# Substitutions in a minibinder against HypA

The target is HypA, a bacterial hydrogenase maturation factor that helps deliver nickel to hydrogenases.

Target sequence: MHELPVTQGILSVAIEAAEQAGGRRIVAIDLVIGTLSSIVDDSVQFYFDILSRGTLADGAVLRFRREPAILVCWDCDYRTQVVAPLPALCSACGSTRLILRDGQEFFVEAIEIEEPPPEESNNESSSRQGNSGEQ

Starting binder, 70 residues: QKRILRLRIYIQPLSTSGNFKIKSDNGTSYSVPKDIALELLRKAPIKDEKDGEVEFSFSDEVIEKFIAQQ

Modelled complex:
């Protein structure tokens, strides 16, 4: 799996969310990456630095958090945190019916955005109610 | 004065199929095409602001309607 499409997806999500919320600049993007995921933080960072230029995400800080995998036995519901290499059998009952949760995913958990002050501080604003001076 | 707003999103960009995973307000996970996920974000209402944090609202009904457009 290439980190480029993943990073494009991250950027698209962040920009769309920021625009929907009325933000002017994305300051940070919080990413969760499962400890068993093949996604490499440095590769995401490399593509992000290139792809974010000139966008709302330009200069944003990526914050990576690794999330451990939970191994769940389908037969006895025993649950434990795991890292590679994965066990072949449930330690509680010997079952081979093991399910992994959380450790293989990555996702955009949150972004932080900066909004301009409500009172325009430069000329780029378009539709202020015309600074009415009433009173 | 600058204001920092934290937007909780919880969207998983799945690279292999171009699908994203979105969790609805009720906790149901949906796998949808990237274009549908972005459109859902574009139209999602924003839930109440607390302590400088907001969340996007994804109702099951809305997600399922967008999927049916496939």
């Amino acid at each position: 799996m290439h980190e480029l499409p993943v990073t494009q997806g991250i950027l698209s999500v962040a920009i769309e969310a920021a625009e929907q919320a009325g933000g002017r600049r994305i300051v940070a993007i919080d990413l969760v990456i499962g400890t068993l995921s093949s996604i490499v933080d440095d590769s995401v960072q490399f593509y992000f630095d290139i792809l974010s230029r000139g966008t709302l995400a330009d200069g944003a800080v990526l914050r990576f958090r690794r999330e451990p995998a939970i191994l769940v036995c389908w037969d006895c519901d025993y649950r434990t945190q795991v890292v590679a290499p994965l066990p072949a059998l449930c330690s509680a009952c010997g079952s081979t019916r093991l399910i992994l949760r959380d450790g293989q995913e990555f996702f955009v958990e949150a972004i932080e955005i900066e909004e301009p002050p409500p009172e325009e501080s430069n000329n780029e604003s378009s539709s202020r109610q015309g600074n009415s001076g009433e009173q | 004065q600058k204001r920092i707003l934290r937007l909780r999103i919880y969207i998983q960009p799945l690279s292999t199929s171009g699908n994203f995973k979105i969790k609805s307000d009720n906790g149901t996970s949906y796998s949808v095409p990237k274009d549908i996920a972005l459109e859902l974000l574009r139209k999602a209402p924003i839930k109440d602001e607390k302590d400088g944090e907001v969340e996007f609202s994804f109702s099951d009904e809305v997600i399922e309607k967008f999927i049916a457009q496939q």

The site combines a target helix, from about P5 to A21, with a strand running from E105 to E114. The binder's first two strands pair with that strand, while its helix lies against the target's. No experiment stands behind these structures or binding outcomes; all are computed predictions.

Each step modifies the reference, the best design so far, and its substitutions carry forward only if the variant does better.

## The target helix and its neighbouring strand

Step 1. R42→V, applied to the starting binder, yields a much looser predicted binder. On the binder's helix, R42 forms a salt bridge with target E16. Valine still touches E16 and adds a backbone hydrogen bond to target Q20, but cannot pair charges. Binder A44 and I46 also lose their contacts with target Q20 and A21, suggesting that the salt bridge helps seat this whole edge.

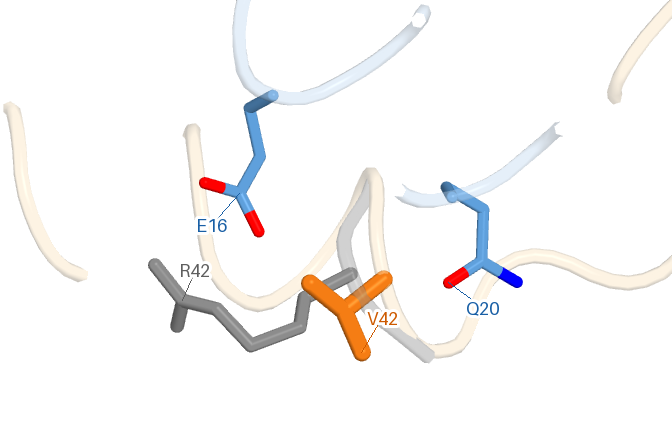
R42→V beside target E16 and Q20, with the old side chain gray, the new one orange and target residues blue. Dashes in these pictures mark polar contacts in a single prediction; the text follows the consensus of the predictions, so the two can differ.

Step 2. Consider P13→Y, which improves predicted binding. In the binder's second strand, proline rests against target G9 and F106 but has no amide hydrogen to donate. Tyrosine makes a backbone hydrogen bond with F106 and reaches target P5 and V6, while binder I9 gains contact with target V108. Longer strand pairing and the new packing may both contribute. This variant becomes the reference.

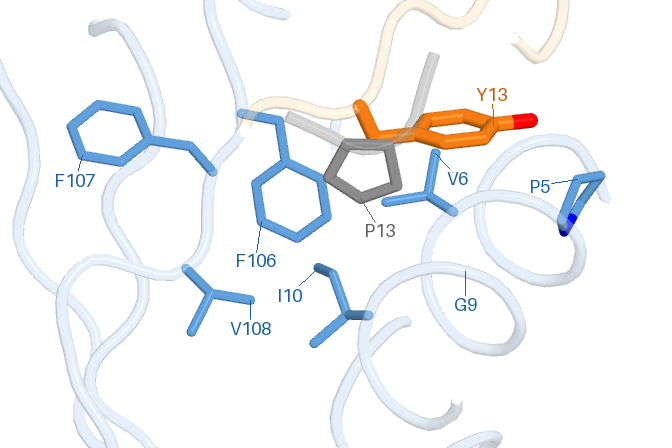
P13→Y with target P5, V6, G9, F106 and V108.

Step 3. Through L7→I, I9→L and L41→I the binder is modified, and its predicted affinity rises. In the first strand, I7 keeps its hold on target I111 and I113 but lets go of A17 and A21. L9, in the following loop, retains the old contacts. On the binder's helix, I41 adds target A17 to V13 and E16. These similar side chains may fit the hydrophobic surface better together, though none can be credited alone. All three enter the reference.

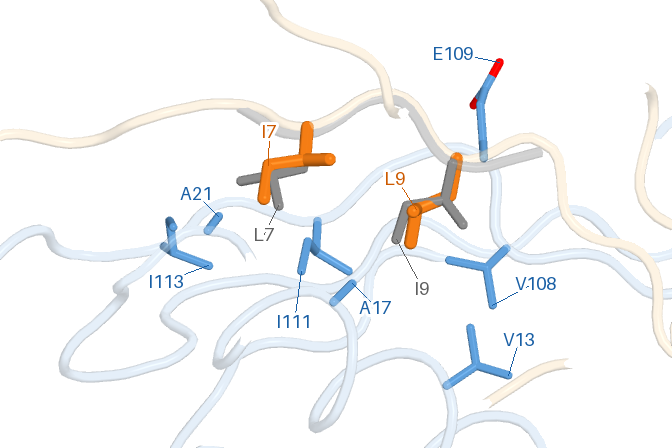
L7→I and I9→L among target A17, A21, V108, I111 and I113.

## Along the paired strands

Step 4. I7→L, R8→A and I46→L yield a binder predicted to be about equivalent to the reference. L7 regains target A17 and A21, binder position 8 only grazes target E109 and A110 with either side chain, and L46 meets target A21 as isoleucine did. Position 7 seems to accept either isomer, and the reference stays.

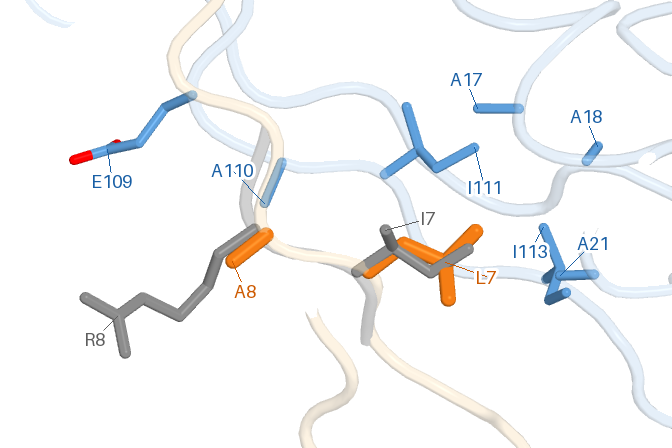
I7→L and R8→A near target A17, A21, E109, A110, I111 and I113.

Step 5. Consider Y10→G, which leaves predicted binding about the same. The binder loses the ring's contact with target E109, and its I11 slips off target V13, yet glycine keeps the backbone hydrogen bonds to target V108 and E109. This second-strand position appears to contribute mainly through its backbone.

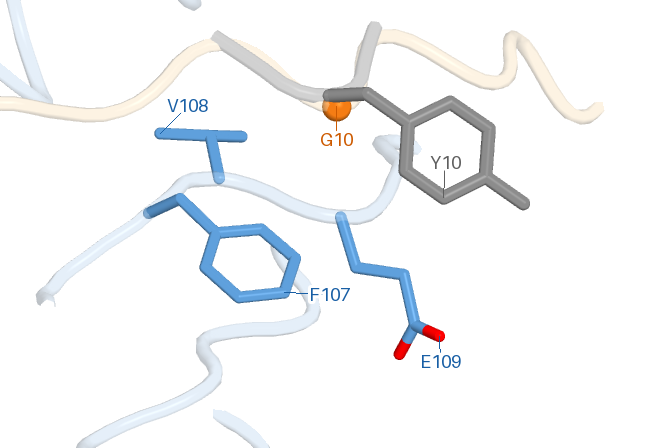
Y10→G beside target F107, V108 and E109.

Step 6. With L5→V, Y10→H and A44→R, predicted affinity falls sharply. The shorter V5 keeps its backbone bond to target I113 but no longer packs against it. H10 loses the pairing with target V108 and E109, and binder L9 leaves target I111. In a binder loop, R44 preserves the backbone bond to target Q20. Weaker contact along both strands is a plausible cause, but no single substitution is isolated.

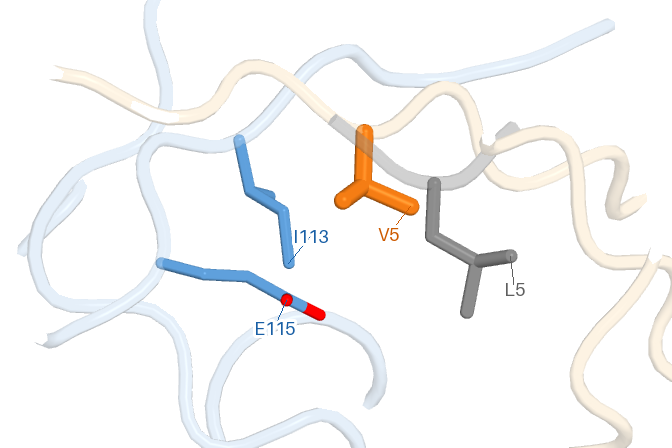
L5→V beside target I113 and E115.

Step 7. L5→A, R6→Y and A44→G yield a far weaker binder in the prediction. A5 gives up target I113 and E115. Binder R6 formed salt bridges with target D30 and E112, whereas neutral tyrosine finds no stable partner. G44 releases target Q20, and binder L9 loses target A17 and V108. Hydrophobic packing and charge pairing disappear together, so their shares of the loss are unclear.

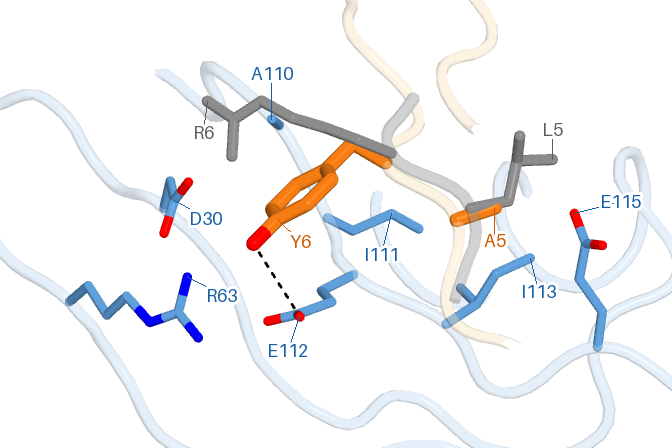
R6→Y and L5→A near target D30, R63, E112, I113 and E115.

Step 8. Consider I4→R, which greatly worsens predicted binding. In the first strand, isoleucine lies against target E112 and E114. Arginine might seem suited to these acids, but the binder shifts, and R4 instead pairs with target D30, close to the like charge of target R63. Binder R3 moves its backbone bond from target E115 to I113. The new salt bridge apparently cannot make up for the displaced strand.

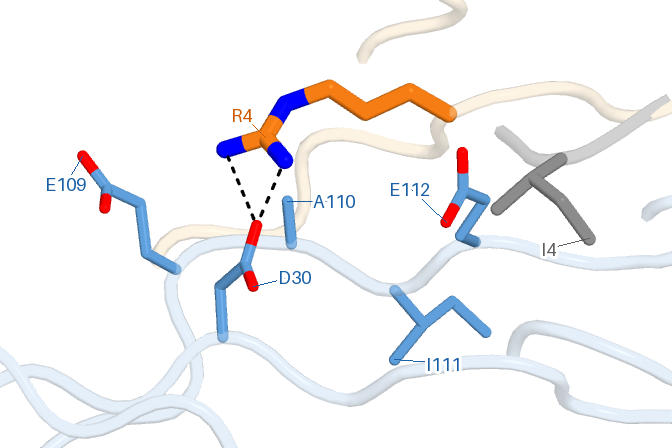
I4→R near target D30, A110 and E112, with the old binder laid onto the new pose.

Step 9. The binder is modified through I11→L, and its predicted affinity holds steady. Leucine keeps both the packing against target V13 and the backbone bond to target V108, so either isomer seems to serve in this second-strand position. Binder K34 loses its hydrogen bond to target S12 at no evident cost.

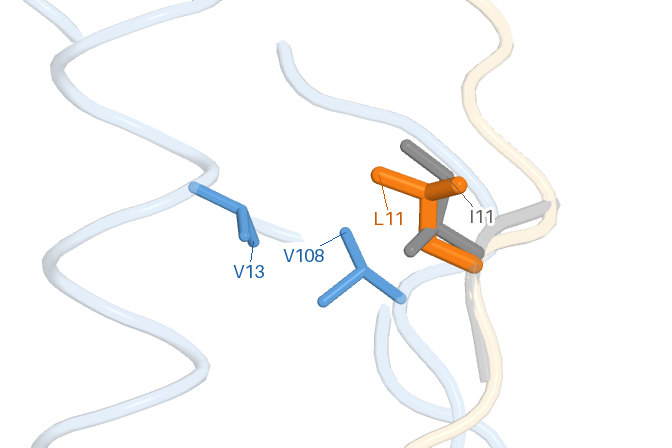
I11→L beside target V13 and V108.

## The central groove and its polar flanks

Step 10. L9→W, Y10→A and K34→F yield a much looser predicted binder. Binder L9 sits between the target's helix and strand, touching A17, V108 and I111. Tryptophan reaches only target V13, and positions 9 and 10 both lose their backbone pairing. On the binder's helix, F34 trades the bond to target S12 for contact with G9. Since glycine is tolerated at 10, an oversized residue at 9 is a reasonable suspect, though it is not tested alone.

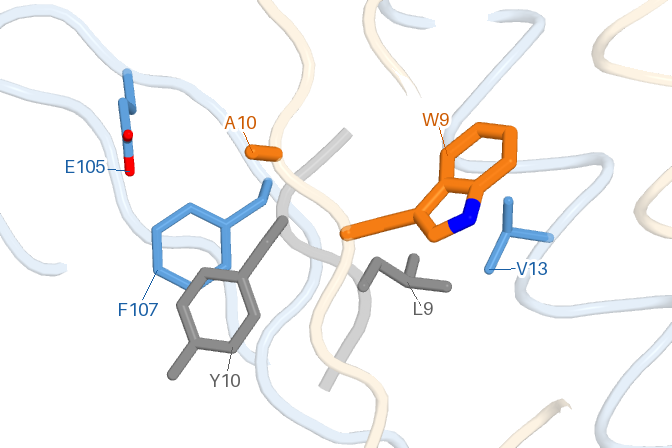
L9→W and Y10→A near target V13, E105 and F107, with the old binder laid onto the new pose.

Step 11. Consider I4→V, R6→Q and L38→E, which severely worsen predicted binding. No reliable placement emerges, so only the old contacts offer clues. Valine shortens the side chain lying against target E112 and E114, and glutamine removes the charge paired with target D30 and E112. On the binder's helix, glutamate replaces a leucine that covers target V13 and adjoins the acidic E16. Any of these could matter.

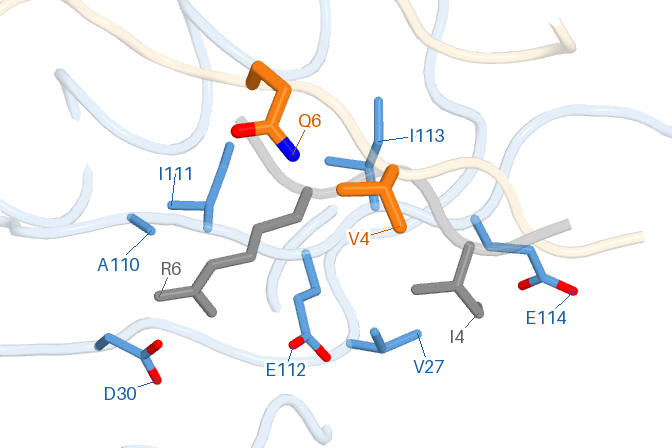
R6→Q and I4→V near target D30, E112 and E114, with the variant laid onto the earlier design's pose.

Step 12. Through L9→K alone, predicted affinity drops steeply, and the model cannot settle on a bound arrangement. Leucine's partners, target A17, V108 and I111, are all nonpolar. Lysine would bring a charge into that groove with nothing to compensate it, which probably explains the loss.

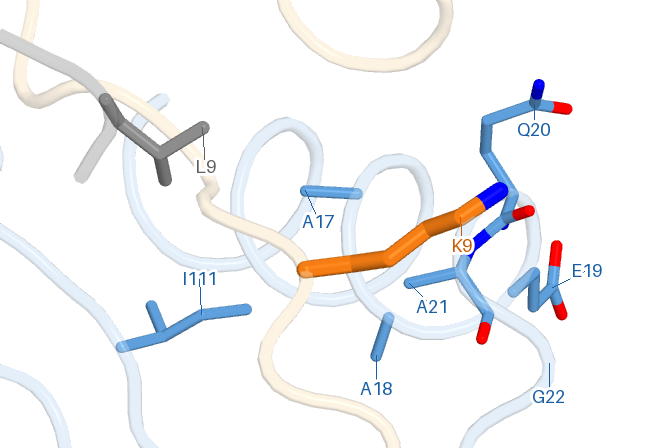
L9→K near target A17, A21 and I111, with the variant laid onto the earlier design's pose.

Step 13. Y10→H, I11→L and D35→Q yield a predicted binder on a par with the reference. H10 keeps the backbone bonds to target V108 and E109, and L11 keeps its bond to V108 while losing target V13. Position 35, on the binder's helix, has no lasting target contact before or after. Histidine at 10 is thus compatible with pairing and seems unlikely to explain step 6 by itself.

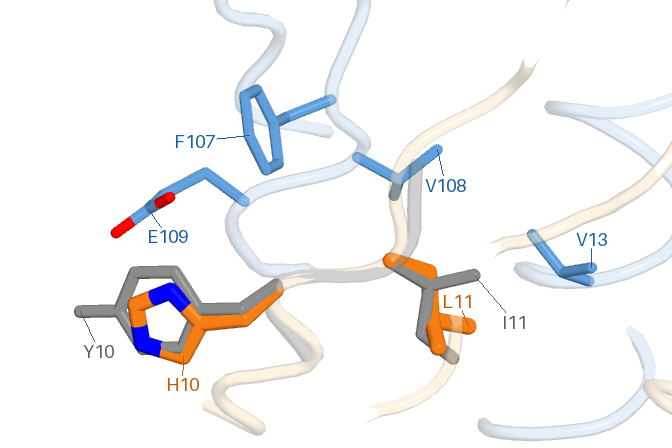
Y10→H and I11→L beside target V13, V108 and E109.

Step 14. Consider R6→A, Y10→F and Y13→V, which make predicted binding much worse. Alanine gives up the salt bridges to target D30 and E112. F10 touches target E105 and F107 in place of its former pairing, and binder V13 reaches target P5 and V6 without the backbone bond to F106. The binder shifts, with its R3 now bonded to target I113. The strands appear to slip out of register, though the responsible substitution is uncertain.

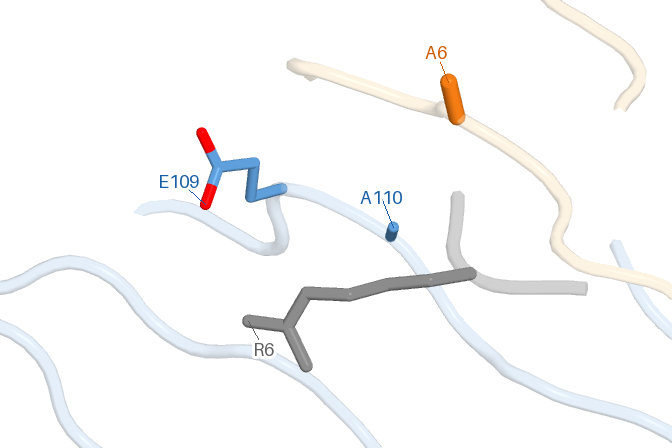
R6→A near target E109 and A110, with the old binder laid onto the new pose.

Step 15. With Y10→E, Q12→I and K34→E, computed affinity falls a long way. E10 has no persistent contact, and I12 merely brushes target F107 where glutamine lay against E105 and F107. Binder I11 loses its backbone bond to target V108, although E34 still bonds to target S12. Repulsion between binder E10 and the acidic target strand may help undo the pairing, but the other substitutions could contribute.

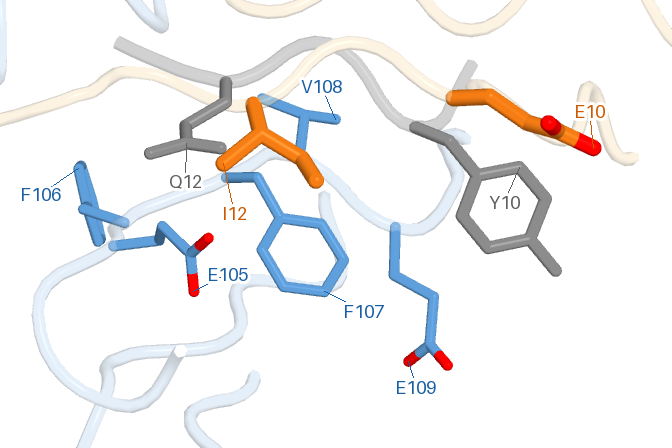
Y10→E and Q12→I beside target E105, F107, V108 and E109.

## The binder helix and the ends of the strands

Step 16. K2→E, R8→K and L38→Y yield a binder predicted to match the reference. Near the binder's N-terminus, E2 exchanges a like-charge neighbour, target R25, for another, target E114. K8 remains peripheral. Y38 keeps target S12 and E16 but loses V13, and binder K34 again releases S12. These positions seem to have some latitude, although opposing effects could cancel.

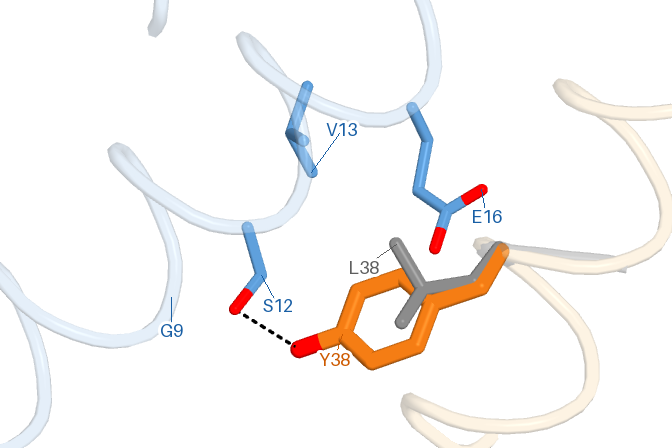
L38→Y against target G9, S12, V13 and E16.

Step 17. Consider I4→T, L5→F and L38→P, which strongly reduce predicted binding. T4 trades target E112 for I113, while F5 keeps leucine's contacts and adds target A21. P38 loses target V13, and binder L9 and I11 lose target I111 and V13, respectively. Tyrosine at 38 also gave up V13 without evident harm, so that loss seems insufficient. Proline may distort the binder's helix, but the contacts do not settle the cause.

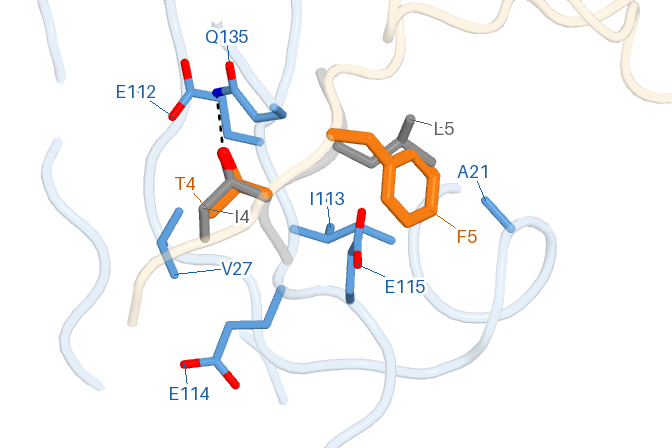
L5→F and I4→T near target A21, E112, I113, E114 and E115.

Step 18. Through F20→I, R42→H and F56→P, predicted affinity declines drastically, leaving no dependable pose. In the reference, binder F20 covers target G9 and V13, and binder F56 covers target A17 and Q20. Both rings are removed, and proline may disrupt the strand carrying position 56. Mostly neutral histidine is also a poor replacement for arginine opposite target E16. That agrees with step 1, without separating the three effects.

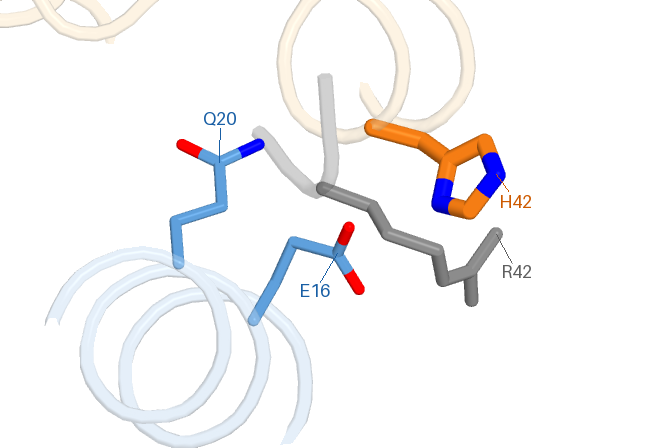
R42→H near target E16 and Q20.

Step 19. Q12→W, Y13→L and I41→G yield a far poorer predicted binder, whose placement is unresolved. Tryptophan adds bulk where glutamine meets target E105 and F107, and leucine replaces the ring touching target V6. Glycine removes the side chain against target V13, E16 and A17 and may destabilize the binder's helix. The loss cannot be assigned to any one of them.

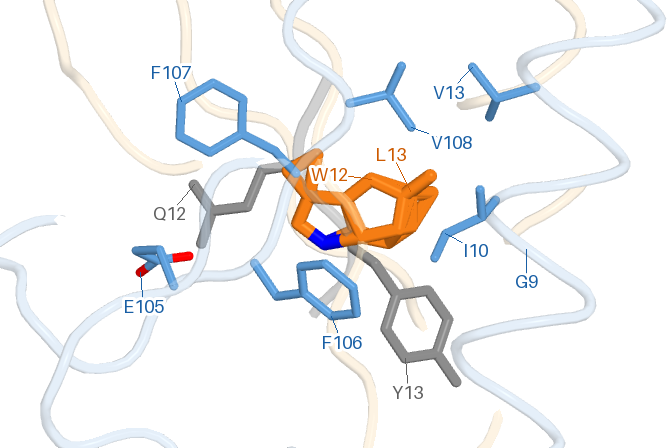
Y13→L and Q12→W near target G9, V13, E105, F106 and F107, with the variant laid onto the earlier design's pose.

## What HypA wants from a binder

The best design comes from step 3 and carries L7→I, I9→L, P13→Y and L41→I. It is predicted to bind better than the starting binder, and its interface is modelled with confidence.

Final sequence: QKRILRIRLYIQYLSTSGNFKIKSDNGTSYSVPKDIALELIRKAPIKDEKDGEVEFSFSDEVIEKFIAQQ

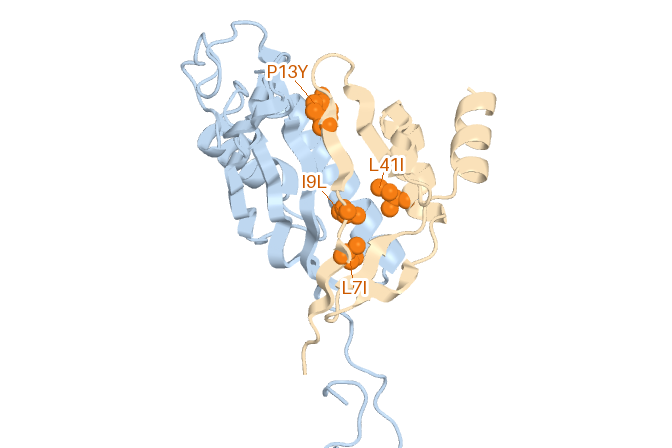
The final complex, with the target pale blue, the binder pale orange and side chains that differ from the start as orange spheres.

The predictions favor backbone pairing along the target strand from F106 to E115. Tyrosine at binder position 13 extends that pairing and reaches the start of the target helix. Binder position 10 accepts tyrosine, glycine or histidine as long as its backbone bonds survive.

Between the target's strand and helix, they favor medium-sized aliphatic side chains at binder positions 5, 7, 9, 11 and 41, with leucine and isoleucine apparently interchangeable at 7 and 11. The best design also keeps binder F20 and F56 against the helix, though neither is tested alone.

At the edges, they favor isoleucine over arginine at binder position 4, and arginine at 42 opposite target E16. Binder R6 opposite target D30 and E112 also looks worth keeping, although it is only replaced in combinations. Binder positions 2, 8 and 35 appear permissive.

The clearest things to avoid are lysine in the groove at position 9, loss of the salt bridge at 42 and substitutions that shift the strand register. On less direct evidence, the predictions also disfavor tryptophan at 9, an acid at 10, and proline or glycine at the binder helix's contact positions.